# Designing a minibinder for an Arm DNA-binding domain

The target was an Arm DNA-binding domain-containing protein from Pseudomonadota.

Target sequence: MAKRIIPLVPKQIDNAKPKDSTYTLFDGSGLYLEIAPTGSKLWRMKAKLNGKAMRLSFGKYPDISLAQARKKRDEARKLIAEGIDPREEKESTYRGRKGQNGTYL

Starting binder, 76 residues: DEEEEDASSASSKIYDRMMDLMEDYQEYFLELLEEGEFELARIARTIFYEEIRKYSPTNAEAFYEHLLMLLEEALA

This is the structural model for those sequences.
């Protein structure tokens, strides 16, 4: 019987208090939440492409929900697995490429 | 040029190492919980706190609290 412990739930994020300096909470698979002394909560992703570390930013909580951040993390992981820098694909999609219902080749 | 690059790289590398350790520690901690190794998890939590504290007391405190919440969820 698999008993999974979910690293983050919305209640935990909502209850996270600011501290004297920025700290992080990890969701797994590279996704984490940065909590600033101001109380700002920023979604970020720790990743590696072609042996080089990178950090991605997915927006602020709660504007970007936990579920949305996980989706962005999963999409970025898929691109990285294909050798594609998600920042370049994100820019292409932002400029009107068919990302939602089209086939991406 | 290299000296400036090395200093910036060293600072970024220290932060990256702390982040790598925390991620690895949490994965190991979750494995202990899934295996029912709760006593080892309690010991590991304290060891992880002391290690991360060398990088950032604030992150060490937050991590310590977070791992306790995971342990409590596993015991519930």
């Amino acid at each position: 019987m698999a008993k999974r412990i979910i690293p983050l739930v919305p209640k935990q994020i909502d209850n996270a208090k600011p501290k004297d300096s920025t700290y992080t909470l990890f969701d797994g698979s590279g996704l984490y939440l940065e909590i600033a002394p101001t109380g700002s909560k920023l979604w970020r992703m720790k990743a590696k492409l072609n042996g080089k570390a990178m950090r991605l930013s997915f927006g602020k909580y709660p504007d970007i929900s936990l579920a949305q951040a996980r989706k962005k993390r999963d999409e970025a992981r898929k691109l990285i697995a294909e050798g594609i820098d998600p920042r370049e694909e994100k820019e292409s999609t932002y400029r009107g490429r068919k990302g939602q219902n089209g086939t991406y080749l | 040029d290299e000296e400036e690059e090395d200093a910036s790289s060293a600072s970024s590398k220290i932060y990256d190492r702390m982040m790598d350790l925390m991620e690895d520690y949490q994965e190991y901690f979750l494995e202990l919980l899934e295996e029912g190794e709760f006593e080892l998890a309690r010991i590991a939590r304290t060891i992880f706190y002391e290690e991360i504290r060398k990088y950032s007391p604030t992150n060490a405190e937050a991590f310590y609290e977070h791992l306790l919440m995971l342990l409590e969820e596993a015991l519930a």

All structures and binding outcomes here were predicted by computer, not measured.

## 1. E23→K + E34→A

This candidate was predicted to bind far worse than its parent, the starting design. In binder helix 1, E23 had formed a salt bridge with target K46 and a hydrogen bond to the target's G30 backbone. Lysine kept only the packing against target F26, and its positive charge probably suited K46 poorly. Binder position 34 merely grazed the target's N-terminus with either side chain.

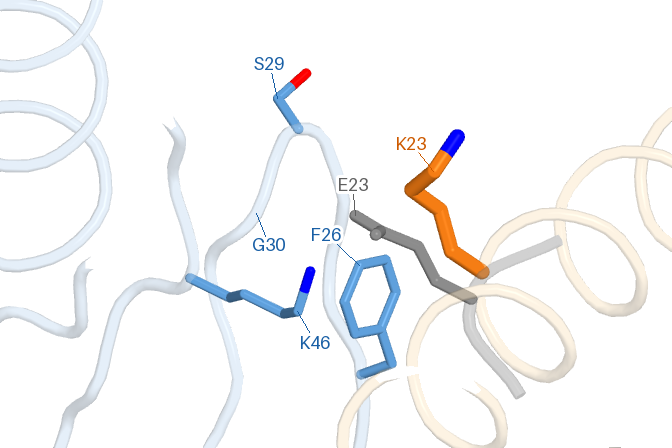
E23→K near target F26, G30 and K46, with the old side chain gray, the new one orange and target residues blue. Only one of the repeated predictions is pictured each time, with dashes for its possible hydrogen bonds; a bond that most other predictions lack is treated as absent in the text.

## 2. E23→K + A62→N

The pair made a far poorer predicted binder, and no reliable complex emerged. Besides repeating the charge reversal, it put a larger, polar side chain in helix 3, where A62 had rested against target K19 and Y23. Both failures so far shared E23→K, which cast suspicion on it without isolating it.

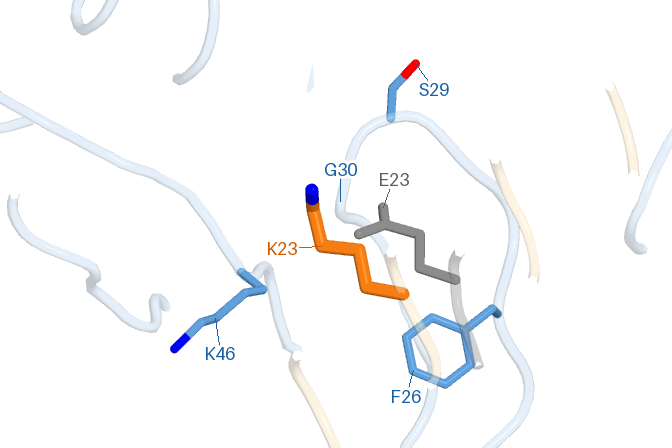
E23→K beside target F26, S29, G30 and K46.

## 3. Q26→Y + T58→G

Predicted binding was again far worse, with the binder's placement uncertain. Q26 in helix 1 had hydrogen-bonded to the target's F26 backbone, while T58 in helix 3 had packed against target K19 and Y23 and hydrogen-bonded to S21. Tyrosine lacks glutamine's amide and glycine has no side chain, so either replacement could have removed an anchor.

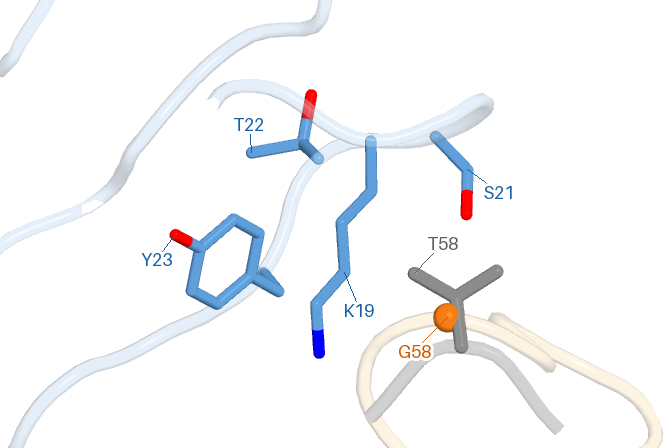
T58→G beside target K19, S21, T22 and Y23.

## 4. D16→E + E34→G + E65→Y + A74→I

Together these were predicted to bind far worse. The binder's salt bridges from D16 to target R55 and from E65 to target K19 both disappeared. Binder I74 still packed on target I5 but lacked alanine's backbone hydrogen bond to K3, and binder L70 lost I5. Glycine at 34 hardly reached the target and may have loosened helix 1. The damage was too widespread to assign.

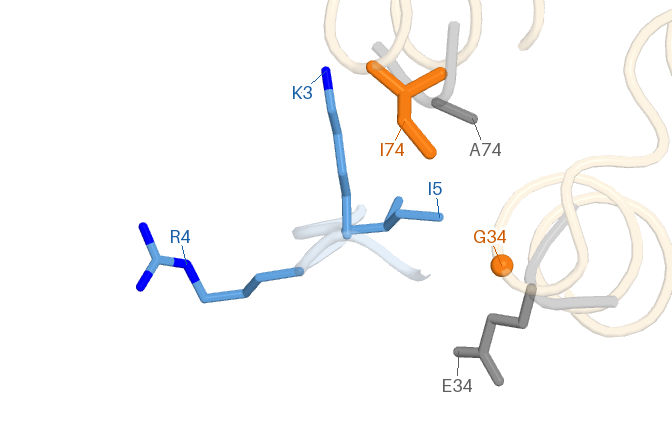
A74→I and E34→G near target K3, R4 and I5.

## 5. D16→M + M19→L

This candidate was a better predicted binder and became the parent. Both replacements sat in helix 1, facing the target's strands. M16 traded the salt bridge with target R55 for packing against it. L19 kept contact with target F26 and Y32, gave up T24 and gained K46. Arginine and lysine have long hydrocarbon stems, which may explain why nonpolar side chains suited this charged patch.

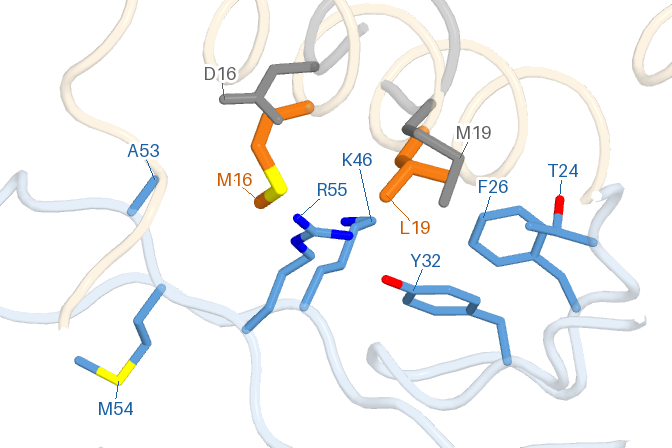
M19→L and D16→M among target T24, F26, Y32, K46 and R55.

## 6. E3→D + L19→Y

The result was a poorer predicted binder. Binder Y19 retained leucine's partners and added target T24, but nearby binder Y15 lost its hydrogen bond to target E34 and its packing on R55. The larger ring may have disturbed its neighbor. E3, near the start of helix 1, had only brushed target R87, and aspartate made no lasting contact.

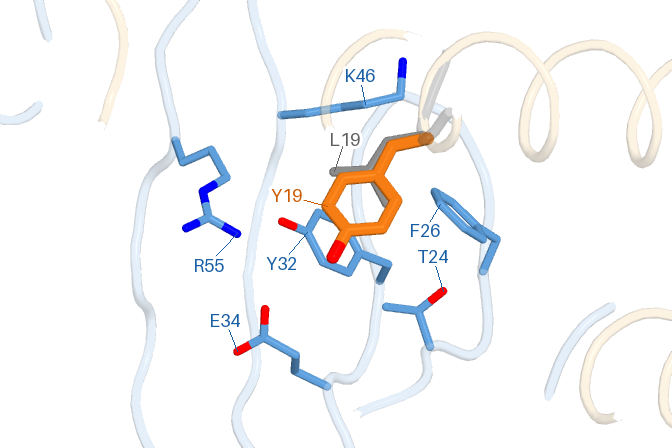
L19→Y among target T24, F26, Y32, E34, K46 and R55.

## 7. E5→D + L19→N

These replacements were also predicted to bind worse. Binder position 5 had no stable contact before or after, making position 19 the likelier cause. Small, polar asparagine held target F26 but lost Y32 and K46. Binder D20 gained packing on K46, while Y15 lost target R55 and H66 lost its hydrogen bond to target Q12.

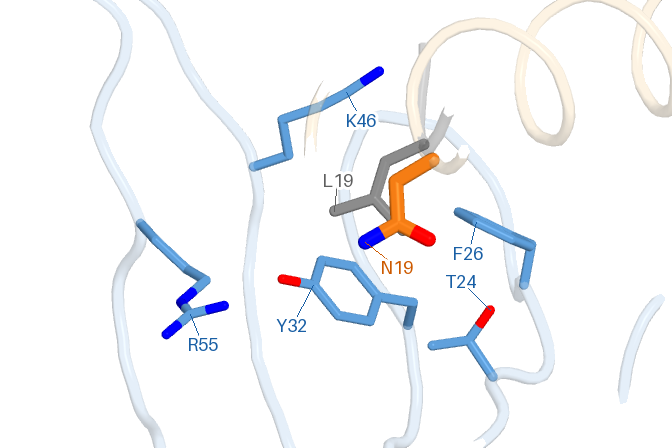
L19→N near target F26, Y32 and K46.

## 8. D6→P + N59→I + A62→G + H66→Q

This combination gave a far poorer predicted binder. In helix 3, I59 kept packing on target Y23 but lost asparagine's hydrogen bonds to T22 and T24. G62 drew away from target K19 and Y23, and binder T58 also lost Y23. Q66 stayed on target L25 but exchanged histidine's hydrogen bonds to the P7 backbone and Q12 for one to the F26 backbone. Binder position 6 made no lasting contact, though proline can disrupt a helix. No single cause could be separated.

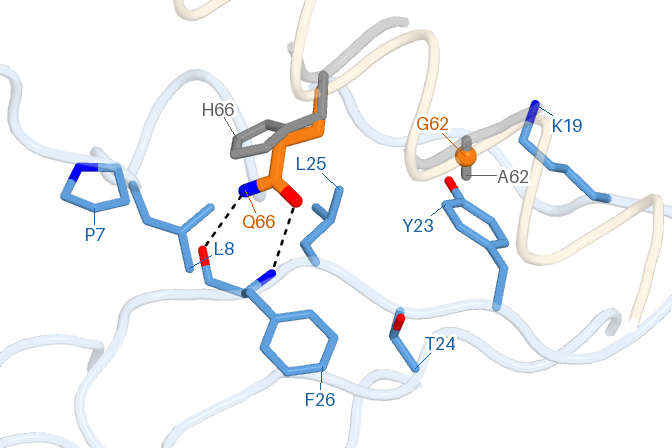
H66→Q and A62→G near target P7, K19, Y23, L25 and F26.

## 9. Q26→A + E34→D

The candidate was predicted to bind far worse. Binder A26 touched target I6 but could not reproduce glutamine's hydrogen bond to the F26 backbone. Binder E23 also lost its packing on target F26, and E73 lost target I5. Binder D34 gained a salt bridge with target R4, which apparently did not offset those losses.

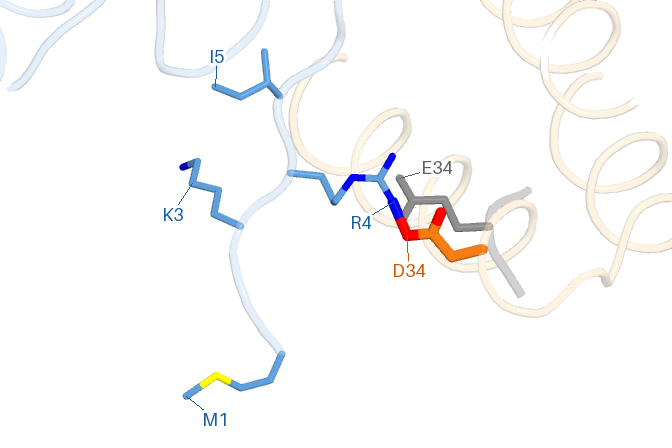
E34→D beside target M1, K3, R4 and I5.

## 10. S11→A + N59→L + M69→Q + A76→Q

This set was predicted to bind better and was carried forward. Binder L59 packed on target Y23 without asparagine's hydrogen bonds to T22 and T24, showing that those were dispensable here. Q69 in helix 3 turned packing on target Q12 into a hydrogen bond, and the binder's terminal Q76 made a backbone hydrogen bond to target K3. A11 had no steady contact, though alanine favors helices, and binder Y15 lost target R55. The gain could not be credited to any one replacement.

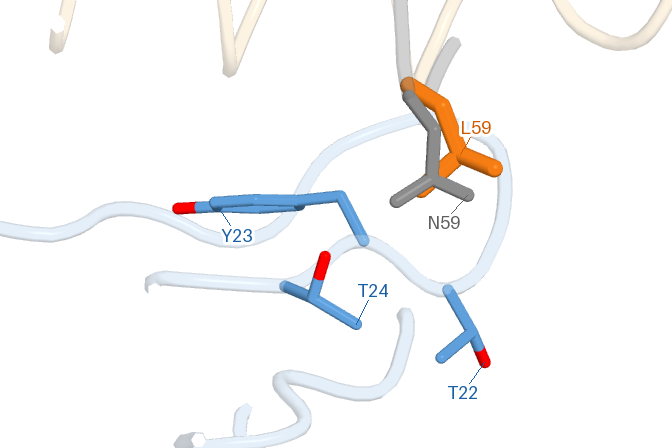
N59→L beside target T22, Y23 and T24.

## 11. E34→V + F63→L + H66→F + L70→E

A far poorer predicted binder resulted, with no dependable bound structure. In the parent's helix 3, F63 had packed on target F26, H66 had touched L25 and hydrogen-bonded to the P7 backbone, and L70 had covered I5 and P7. Phenylalanine cannot donate histidine's side-chain hydrogen bond, and glutamate is an awkward match for nonpolar partners, so both were plausible culprits. Binder E34 had only skimmed the target's N-terminus.

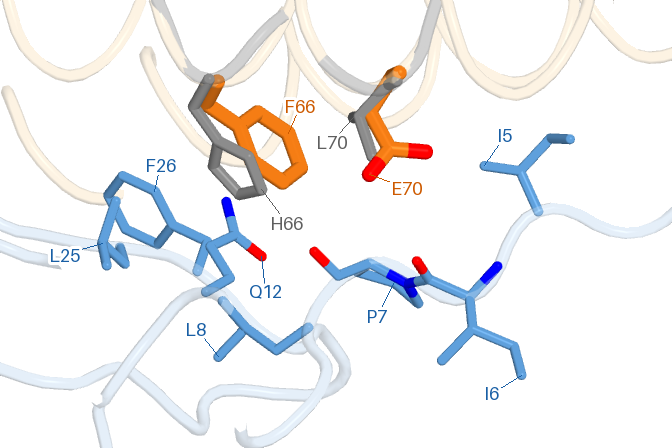
H66→F and L70→E near target I5, P7, L25 and F26, with the candidate laid onto the parent's pose.

## 12. L30→I + A62→G

The pair yielded a better predicted binder, the next parent. In helix 1, I30 reached target P7 as well as I5. Binder L33 and E34 also settled against target I5, with E34 hydrogen-bonding to its backbone. Isoleucine's branched shape may have fitted this loop more closely. G62 barely reached target K19 and Y23, binder Q69 lost its bond to target Q12, and A74 lost its packing on I5. Glycine had also appeared in candidate 8, so its own effect remained unclear.

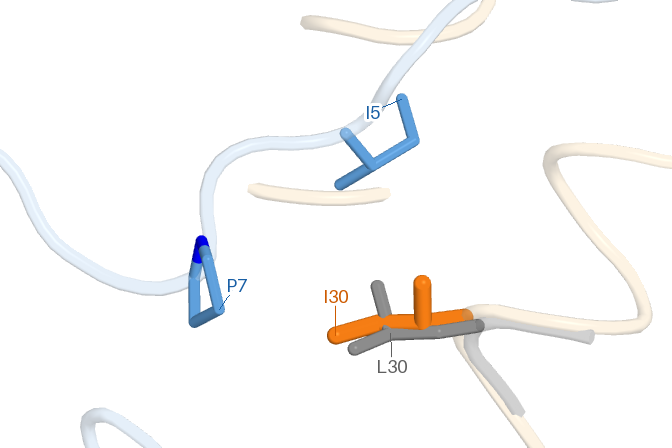
L30→I beside target I5 and P7.

## 13. L19→I + F63→A

These were predicted to bind far worse, and the model could not place the binder with confidence. L19 and F63 had met target F26 from different binder helices, with L19 also covering Y32 and K46. Removing a ring while shifting leucine's branch toward the backbone may have spoiled that shared packing.

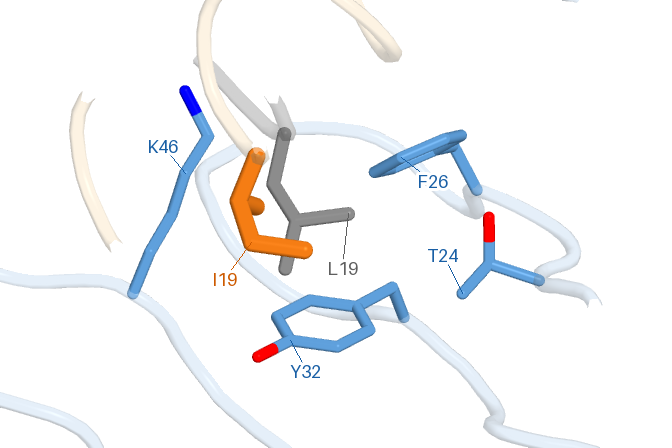
L19→I near target T24, F26, Y32 and K46.

## 14. E34→M + L70→I

This candidate was a poorer predicted binder. Binder M34 lost glutamate's packing and backbone hydrogen bond at target I5, while I70 kept only P7. Binder E73 also lost its bonds to target K3. Although binder Q69 regained target Q12 and A74 regained I5, the hold on the target's N-terminal loop appeared looser.

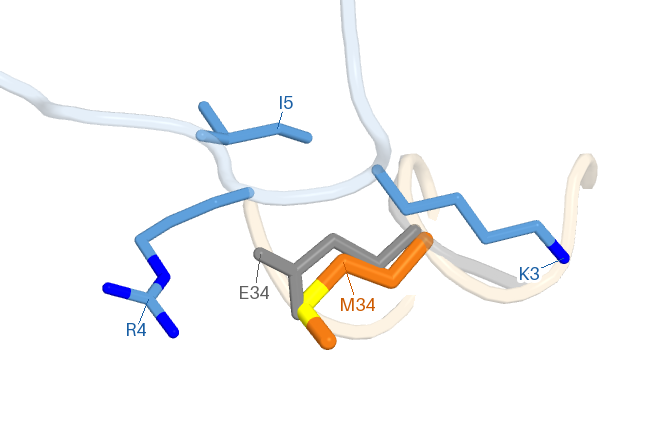
E34→M beside target K3, R4 and I5.

## 15. I30→V + L59→I

Despite their similar chemistry, these replacements were predicted to bind far worse and gave no trustworthy complex. Valine shortened the binder side chain that had spanned target I5 and P7, and isoleucine reshaped the one on target Y23. I59 had featured in the unsuccessful candidate 8 too, but was never tested alone.

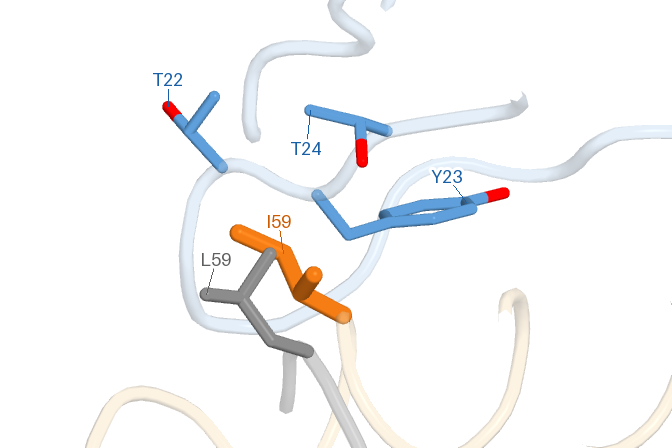
L59→I beside target T22, Y23 and T24.

## 16. I30→S + E65→Q + A74→D + Q76→K

The outcome was a far poorer predicted binder. Small, polar S30 lost the packing on target I5 and P7, and neutral Q65 lost the salt bridge to target K19. The faint contacts at binder positions 74 and 76 vanished. Binder L33 also left target I5, and E23 and Q26 lost hydrogen bonds to the target's S29 and F26 backbones. New packing by binder Y15 on target R55 and E27 on K3 evidently did not compensate.

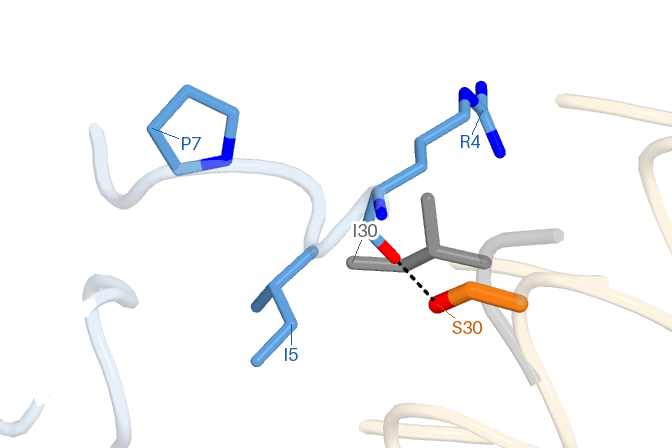
I30→S beside target R4, I5 and P7.

## 17. E61→D + H66→V

This helix 3 pair was predicted to bind far worse. D61 kept its charge but lost glutamate's salt bridge and packing with target K19, probably for lack of reach. V66 lost the hydrogen bond to the target's P7 backbone and scarcely met L25. Binder E73's salt bridge to target K3 went too.

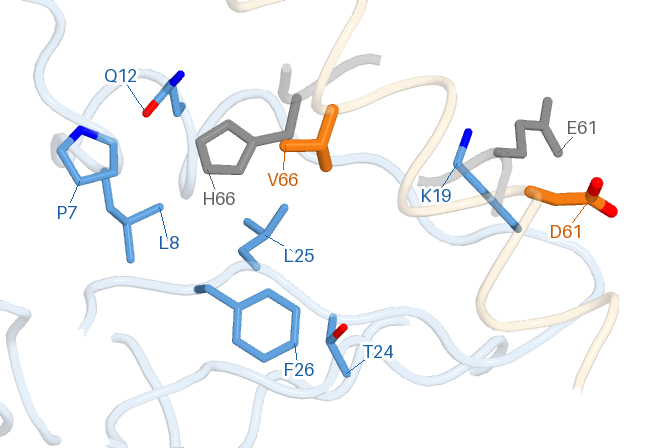
H66→V and E61→D near target P7, K19 and L25.

## 18. Q26→M + L70→M

The methionines made a poorer predicted binder. Binder M26 lacked the amide that had bonded to the target's F26 backbone, and M70 kept target P7 but lost I5, as isoleucine had. Binder E23 also lost its packing on target K46, and E73 its salt bridge to K3.

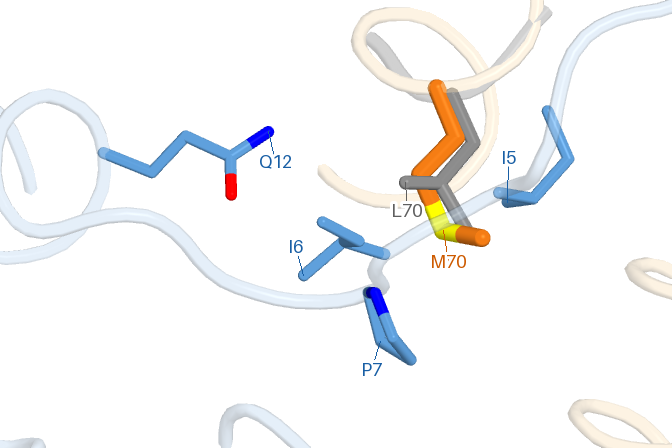
L70→M near target I5, I6, P7 and Q12.

## The final design

Candidate 12 was the best overall, predicted to bind far better than the start and with a confidently modelled interface. It carried S11→A + D16→M + M19→L + L30→I + N59→L + A62→G + M69→Q + A76→Q.

Final sequence: DEEEEDASSAASKIYMRMLDLMEDYQEYFIELLEEGEFELARIARTIFYEEIRKYSPTLAEGFYEHLLQLLEEALQ

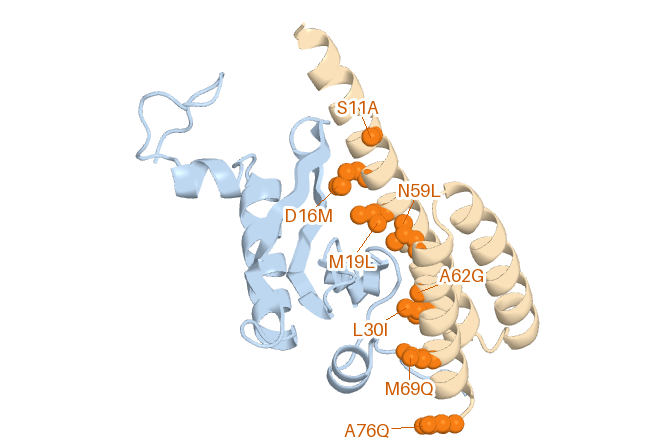
The final complex, with the target pale blue, the binder pale orange and side chains that differ from the start as orange spheres.

## What this target wants

The predictions favored nonpolar packing in two main areas, although the replacements always came in groups, so individual preferences remain inferences. On the target's strands, binder L19, M22 and F63 surrounded F26, with M16 along R55 and L59 on Y23. On the target's N-terminal loop, binder I30, L33 and L70 covered I5, with I30 and L70 also reaching P7.

Around these patches, the predictions favored binder acids facing target lysines: D20 and E23 at K46, E61 and E65 at K19, and E73 at K3. They also favored hydrogen bonds to the target's backbone, from binder Q26 to F26, E34 to I5 and H66 to P7. Side-chain bonds from binder Y15 to target E34 and from T58 to target S21 completed the set.

The predictions argued against lysine at binder position 23, polar residues at 19, 30 or 70, and giving up Q26 or H66. Even conservative swaps at 19, 30, 59, 61 and 70 appeared in poorer predicted binders, suggesting that reach and branching mattered as well as charge and polarity.